The site on this STAS domain-containing protein from Streptomyces poses a mixed chemical problem. Its helices expose leucines alongside aspartates and a threonine, and a largely polar loop runs beside them. A binder has to cover the nonpolar surface without leaving charged or hydrogen-bonding groups buried and unpaired.

Target sequence: MDAIKPAVMHITGRITPADVPRLCEELRHLLRDDGTGGGAPCEVFCDVGGLAQVNLAAVDALARLHLTARRHGSRLRLRNAGPDLLTLLDLVGLPELADAA

Starting nanobody (VHH): QVQLVESGGGVVQPGRSLRLSCAASGFTLRDNASGWYRQAPGKQRELVASISPGDGSTNYADSVKGRFTISRDNSKNTMYLQMNSLKPEDTAVYYCATAVEYNSFVHVYWGQGTQVTVSS

Computed backbone of the complex, before any changes:
Amino acid sequence: MDAIKPAVMHITGRITPADVPRLCEELRHLLRDDGTGGGAPCEVFCDVGGLAQVNLAAVDALARLHLTARRHGSRLRLRNAGPDLLTLLDLVGLPELADAA
Amino acid sequence: QVQLVESGGGVVQPGRSLRLSCAASGFTLRDNASGWYRQAPGKQRELVASISPGDGSTNYADSVKGRFTISRDNSKNTMYLQMNSLKPEDTAVYYCATAVEYNSFVHVYWGQGTQVTVSS
Repeated sequence: MDAIKPAVMHITGRITPADVPRLCEELRHLLRDDGTGGGAPCEVFCDVGGLAQVNLAAVDALARLHLTARRHGSRLRLRNAGPDLLTLLDLVGLPELADAA
Repeated sequence: QVQLVESGGGVVQPGRSLRLSCAASGFTLRDNASGWYRQAPGKQRELVASISPGDGSTNYADSVKGRFTISRDNSKNTMYLQMNSLKPEDTAVYYCATAVEYNSFVHVYWGQGTQVTVSS
């Protein structure tokens, strides 16, 4: 079957607490292949360029996505994160996410 | 008004210690993620240490682990950085920072900075 490809998901708009379970389920789906090959990807990219504002719900979502990826043997990597989000991630103890690619 | 005021910087010999203070007003340090950053000439600002709200869990840059300790005195609303075994490489302007949320929007506030110089 096909080689394992990096998974990419997007976070857009304003994140509320109600969005967190949906985002985690989306990630779990990306970490389960489509039945055509290979195991979970080594890295999953999360593009946050469409995030409307930095709030605690967004940070909670990223923390939970981080944990979900780790449980599947994968690493979550951020794309297009702004400096305020990266600083906040540093301060709350998520420096792996602050090292955006 | 949120304000952060650093103090305690200075010029010291290698191997000596300094203690930096960050006095906070306009918010409660215990409830908000806070930390120390530093910026040496010609380099980007880097996280040195952070302390979590609530339980006070700490995180450190590899370059300072075992030498620096971050702490918080909630009765004085003040955060500290104890810097032991200082090296010339620790020379930088040190900034405290905190993230405060209101109206579902997080703002990062910075102090003015305090100079630490470790000279041989």

Every structure and binding outcome here is computed, not measured. Each round starts from the baseline, the best design so far. Numbering is sequential along each chain, not by an antibody scheme, and residues belong to the binder unless assigned to the target.

## Round 1: A97S and V108K

Following A97S and V108K, the complex is predicted to be far less stable. In the baseline's CDR3, V108 rests on target T87 and A97 grazes target L91, but the variant cannot be placed reliably. A charge at a packing position may be the problem, though neither substitution is isolated. Both are dropped.

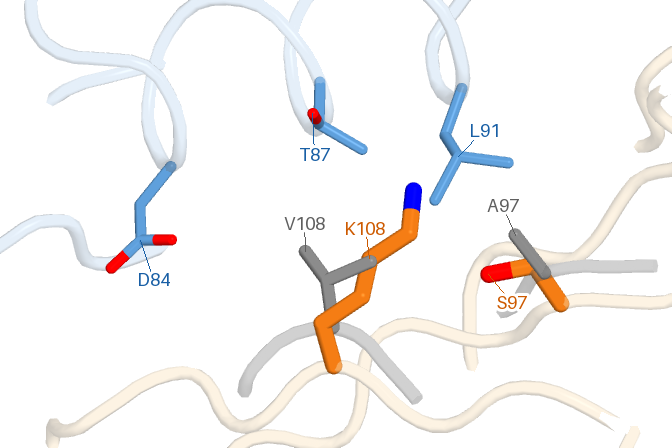
V108K and A97S near target D84, T87 and L91, with old side chains gray, new ones orange and target residues blue. Dashes in these pictures mark polar contacts in a single prediction; the description keeps to bonds found in a majority of the models.

## Round 2: N59Y and T98V

The N59Y/T98V variant is no different from the baseline in predicted binding. In CDR2, Y59 reaches target P95, where asparagine has no steady partner, while CDR3 position 98 only brushes target L91 either way. The added contact brings no evident gain, and the baseline stands.

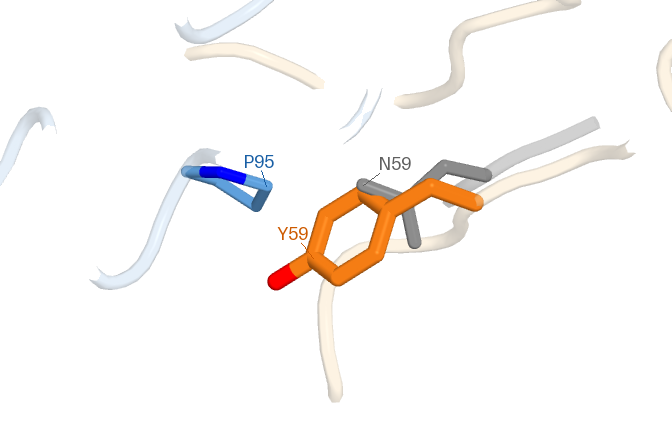
N59Y beside target P95.

## Round 3: S104T

Built from the baseline, the S104T variant is modelled as neither stronger nor weaker. S104 in CDR3 skims target Q53, V54 and N55, whereas threonine hydrogen-bonds to target Q53. That bond may merely replace one to water. Serine stays.

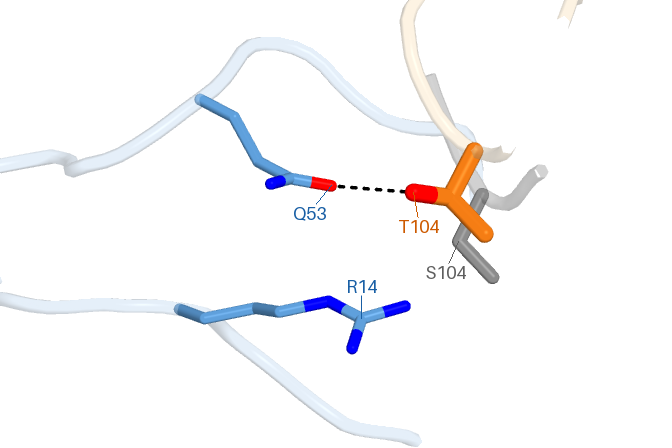
S104T with target R14 and Q53.

## Round 4: S34M and N59W

Together, S34M and N59W leave predicted affinity unchanged. Position 34 in CDR1 remains in marginal contact with target L91, and W59 gains packing against target P95. As with tyrosine, a ring reaching this proline appears to add little, and neither substitution is kept.

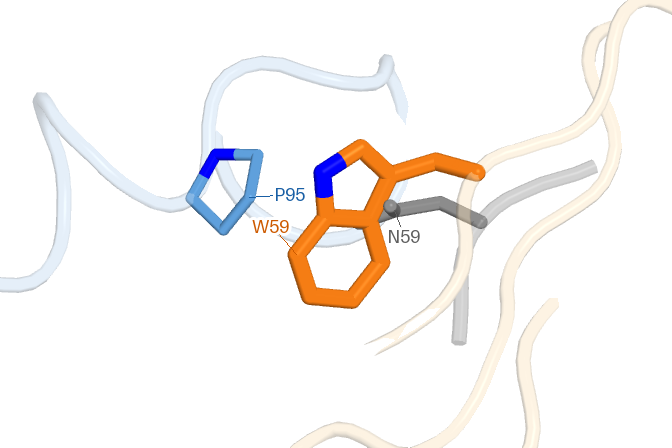
N59W beside target P95.

## Round 5: S104G and F105N

For predicted binding, S104G with F105N is beneficial. G104 skims the target loop as serine does. N105 keeps phenylalanine's packing on target Q53 and adds a hydrogen bond to the backbone of target V54. An amide plausibly suits this polar edge, and glycine may help the turn form, but their contributions are not separated. Both enter the baseline.

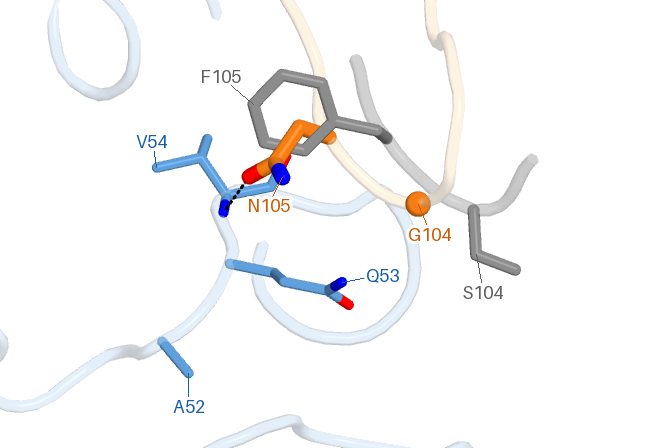
S104G and F105N along target A52, Q53 and V54.

## Round 6: V106Y

The prediction for V106Y is improved binding. This CDR3 position keeps its backbone-to-backbone hydrogen bond with target V54 and its packing on target V54, N55, L56 and L88. The longer tyrosine also reaches target V59, while E101 loses its packing on target L56. These shifts alone do not establish the cause of the gain. Y106 is carried forward.

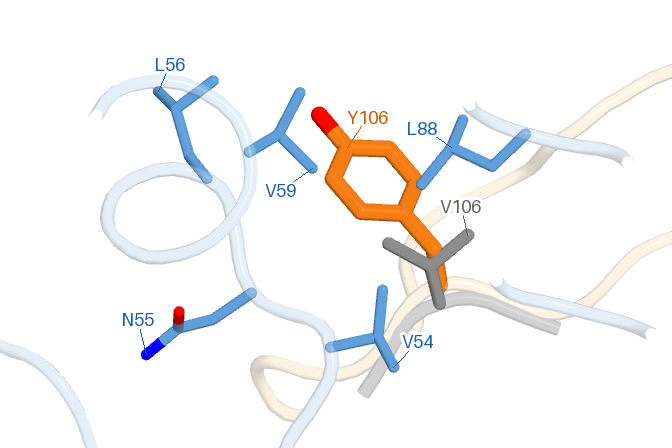
V106Y among target V54, N55, L56, V59 and L88.

## Round 7: E101D

Following E101D, the modelled complex is equally stable. E101 in CDR3 now only grazes target L56, and the shorter aspartate has no steady contact, so there is probably little to lose. The baseline keeps glutamate.

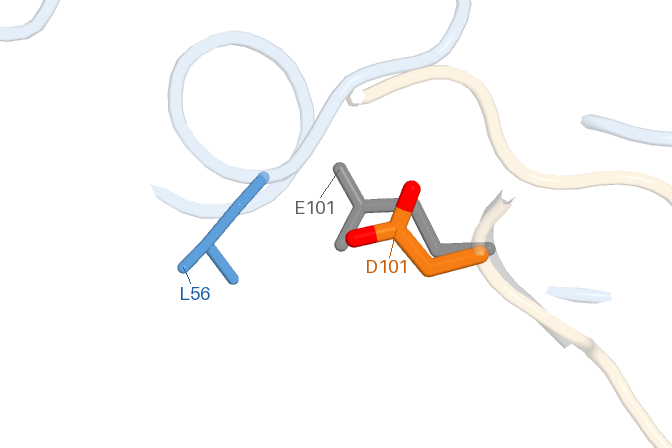
E101D near target L56.

## Round 8: N103W and Y106S

The N103W/Y106S variant is predicted to bind about as well as the baseline. Position 103 in CDR3 hardly meets target Q53 with either residue. S106 gives up tyrosine's packing but retains the backbone bond to target V54.

Elsewhere, Y37 shifts from target T87 to target L91, S50 bonds to the backbone of target L91, and the G104 backbone bonds to target N55. These gains may offset the lost packing. Neither substitution is adopted.

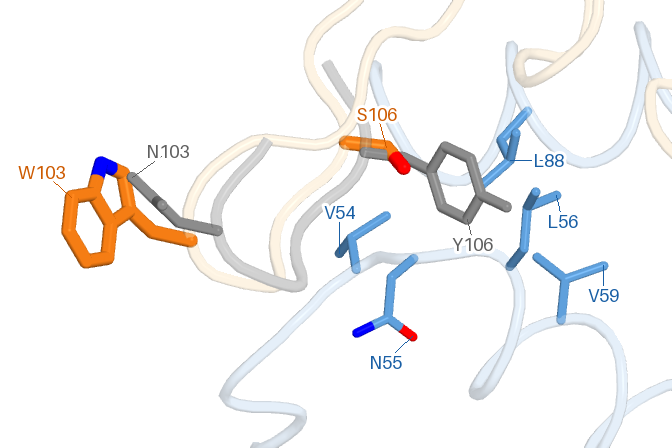
Y106S and N103W with target V54, N55, L56, V59 and L88.

## Round 9: A99F and E101Y

Made from the baseline, the A99F/E101Y variant is computed to be much the weaker binder. A99 in CDR3 lightly touches target L88 and L91, and E101 is at the fringe of target L56. With two aromatic rings there, no dependable binding pose emerges. Crowding against the helices is a likely cause, and the pair is discarded.

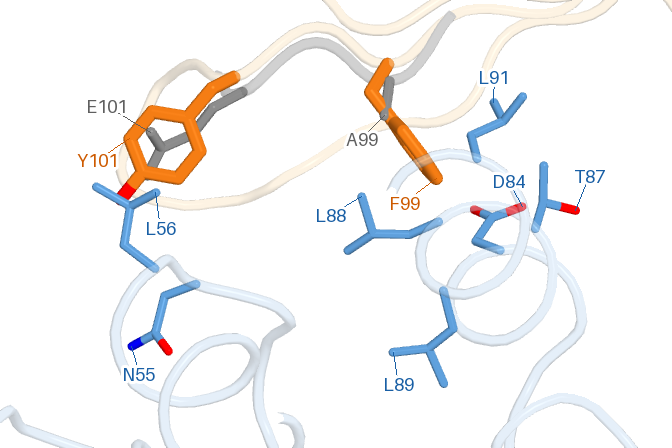
A99F and E101Y with target residues including L56, T87, L88 and L91.

## Round 10: S50Y

The S50Y substitution severely compromises predicted affinity. S50 in CDR2 lies directly against target L91, and the tyrosine variant has no well-defined placement. As the only change, it suggests that the space facing this leucine is too tight for a ring. Serine remains.

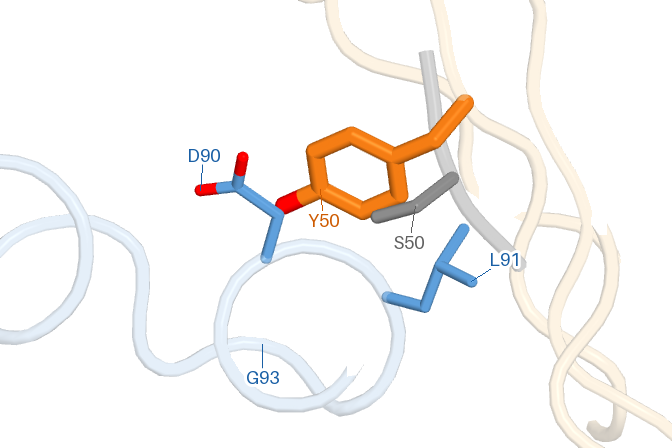
S50Y near target D90, L91 and G93.

## Round 11: G35N and N103H

For modelled binding, G35N with N103H is strongly detrimental. N35 in CDR1 presses on target L91, which glycine barely reaches, and H103 loses a faint contact with target Q53. V108 gains target L88, but S50 comes off target L91, N105 loses its bond to target V54, and Y106 stops packing on that valine. A side chain at 35 may displace the leucine and unsettle the wider interface. Both substitutions are dropped.

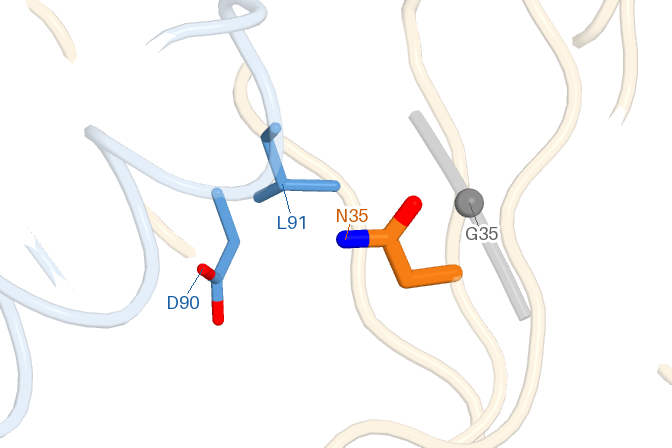
G35N beside target D90 and L91.

## Round 12: N105D

The prediction for N105D is essentially unaltered binding. Aspartate still lies against target Q53 but exchanges the hydrogen bond to target V54 for a salt bridge with target R14. The backbones of G104 and Y106 gain bonds to target L56 and Q53, respectively, while S50 loses its packing on target L91. The exchanges appear to balance, and N105 stays.

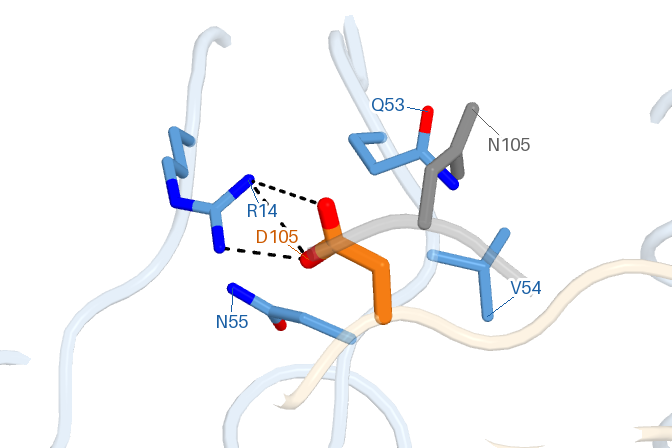
N105D with target R14, Q53, V54 and N55.

## Round 13: Y106I

Following Y106I, the complex is expected to be about as stable. Isoleucine keeps the backbone bond and all of tyrosine's packing partners except target V59. Y37 gains target L91 as A33 loses it, and the V108 backbone bonds to target D84. Isoleucine has the same partners as the earlier valine yet matches tyrosine, so these partners do not explain the ranking. Y106 is retained.

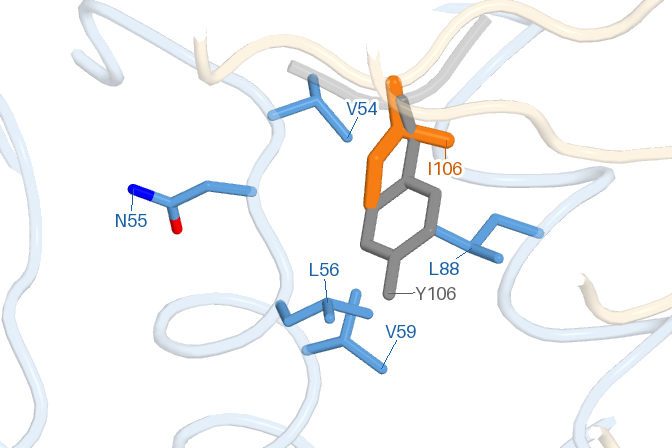
Y106I among target V54, N55, L56, V59 and L88.

## Round 14: A33W and H107K

The A33W/H107K variant is predicted to be a stronger binder than the baseline. In CDR1, A33 meets only target L91, whereas tryptophan spans target L56, L91 and V92. In CDR3, K107 just brushes target D84, where histidine has no steady contact, and Y106 stops packing on target N55. A broad indole covering aliphatic surface is a plausible explanation, although this round alone cannot assign credit. Both join the baseline.

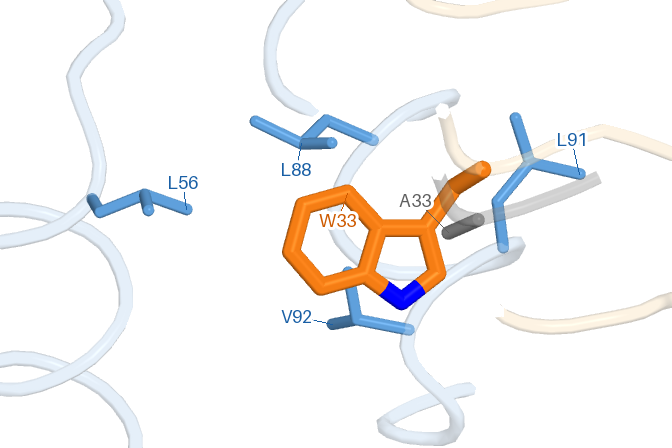
A33W with target L56, L88, L91 and V92.

## Round 15: W33V and N105P

Built from the new baseline, the W33V/N105P variant is the weaker binder in prediction. V33 holds target L91 but loses target L56 and V92. P105 still rests on target Q53 but cannot donate a hydrogen bond to target V54. Either loss could matter, even though Y106 regains target N55. The baseline is unchanged.

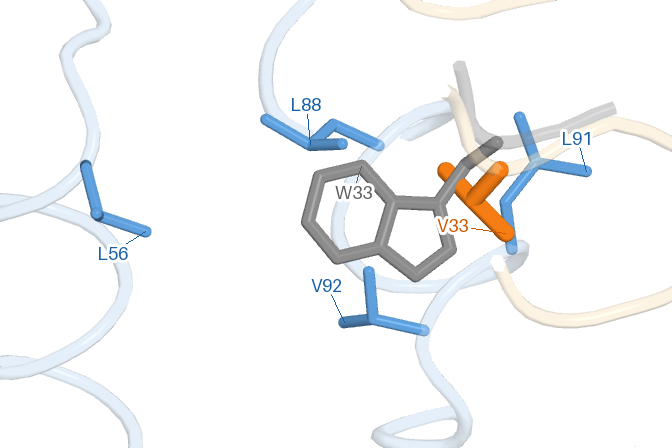
W33V with target L56, L88, L91 and V92.

## Round 16: G35F and V108H

The G35F and V108H substitutions sharply reduce predicted affinity. In the baseline, G35 lies at the edge of target L91 and V108 packs against target D84 and T87. The variant's pose is too uncertain to show contacts. Both rings may be too bulky so near the helix, and neither is kept.

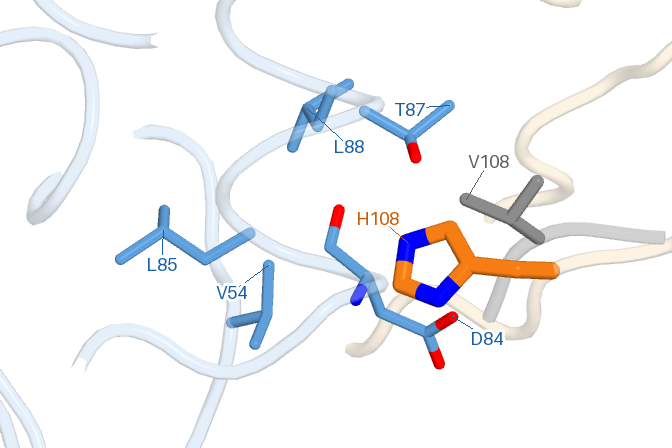
V108H, with the variant laid onto the earlier design's pose, near target D84, T87 and L88.

## Round 17: W33V and Y106P

For computed binding, W33V with Y106P is highly detrimental. W33 covers target L56, L91 and V92, and Y106 packs on target V54, L56 and L88, but the variant finds no reliable pose. Proline lacks an amide hydrogen and restricts the chain, so it may break the backbone pairing with target V54 that valine, tyrosine, serine and isoleucine all preserve. W33V may share the blame, and both are discarded.

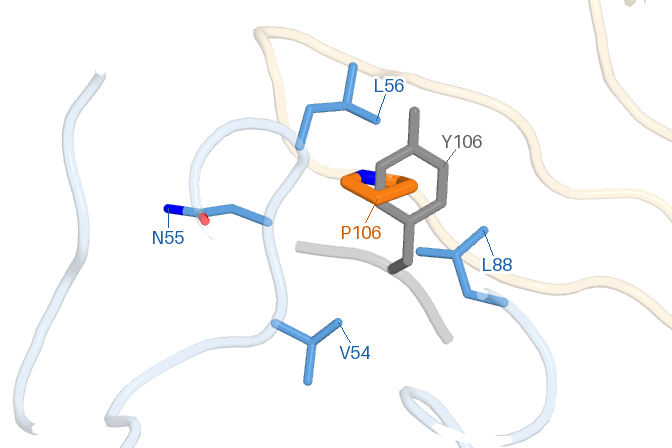
Y106P beside target V54, N55, L56 and L88.

## Round 18: S34W and A99W

The prediction for S34W with A99W is greatly impaired binding. Both original residues graze target L91, A99 also grazes target L88, and the variant cannot be positioned with confidence. Methionine is tolerated at 34, while both variants with a ring at 99 fare badly. That points to limited room at 99 without proving it. The baseline stands.

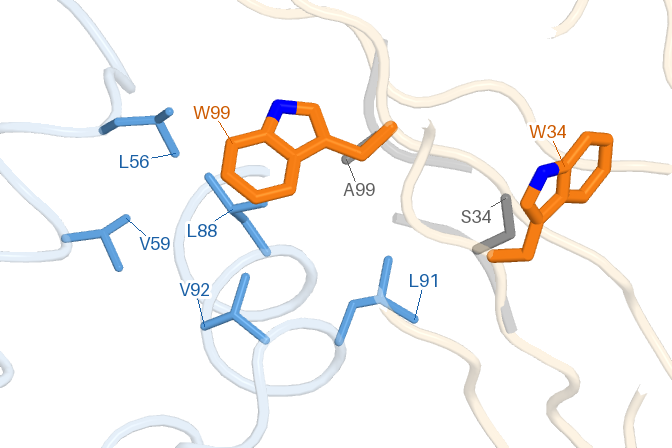
A99W and S34W, with the variant laid onto the earlier design's pose, near target L56, L88, L91 and V92.

## Round 19: K107H

Following K107H, the predicted complex is equally stable. Either residue makes only glancing contact with target D84. Because this reverses one half of round 14 at no evident cost, the gain there can be attributed to A33W. The baseline keeps K107.

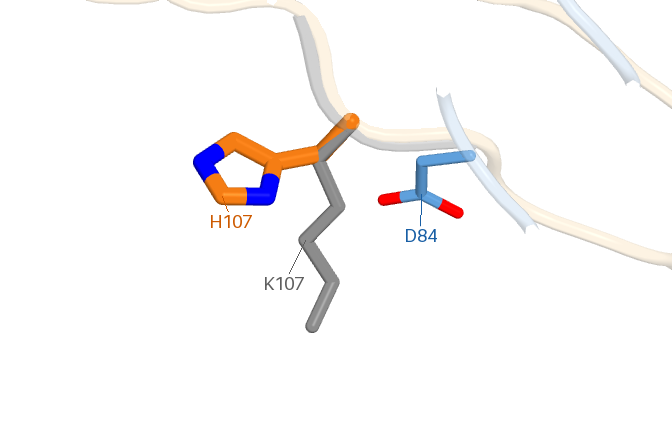
K107H near target D84.

## The overall best design

The best design carries A33W, S104G, F105N, V106Y and H107K. It is predicted to bind far better than the start, with a confidently modelled interface.

Final sequence: QVQLVESGGGVVQPGRSLRLSCAASGFTLRDNWSGWYRQAPGKQRELVASISPGDGSTNYADSVKGRFTISRDNSKNTMYLQMNSLKPEDTAVYYCATAVEYNGNYKVYWGQGTQVTVSS

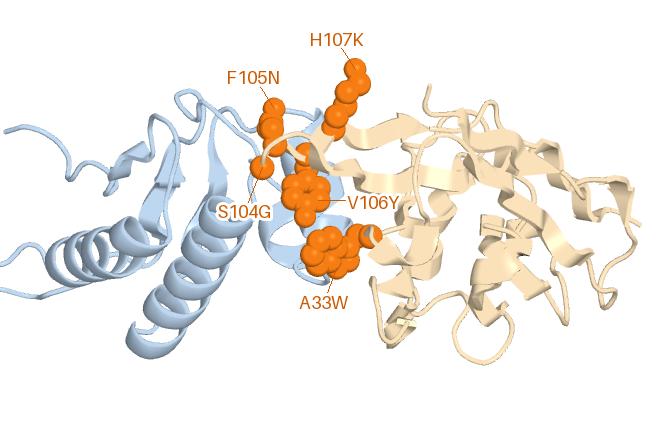
The whole final complex, with the target pale blue, the binder pale orange and side chains that differ from the start as orange spheres.

The predictions favor a binder that fits closely around target L91 while pairing with the backbone of target V54. A broad aromatic side chain, tryptophan here, suits position 33, where it covers target L56, L91 and V92. Small residues are favored at 35, 50 and 99, though only 50 is tested alone. Along the helix, compact V108 meets target D84 and T87. The framework contributes Y37, hydrogen-bonded to target D90, with L47 against that aspartate and W110 against target T87, none of which is varied.

At the target loop, the predictions favor G104 together with a small polar residue at 105, either asparagine or aspartate. Position 106 is well served by tyrosine or isoleucine with its backbone bond intact. Extra contacts from 59 and a positive charge at 107 bring no evident benefit. The changes to avoid, judged mostly from paired substitutions, are bulk at 35, 50 or 99, lysine or histidine at 108, shrinking W33, and proline at 105 or 106.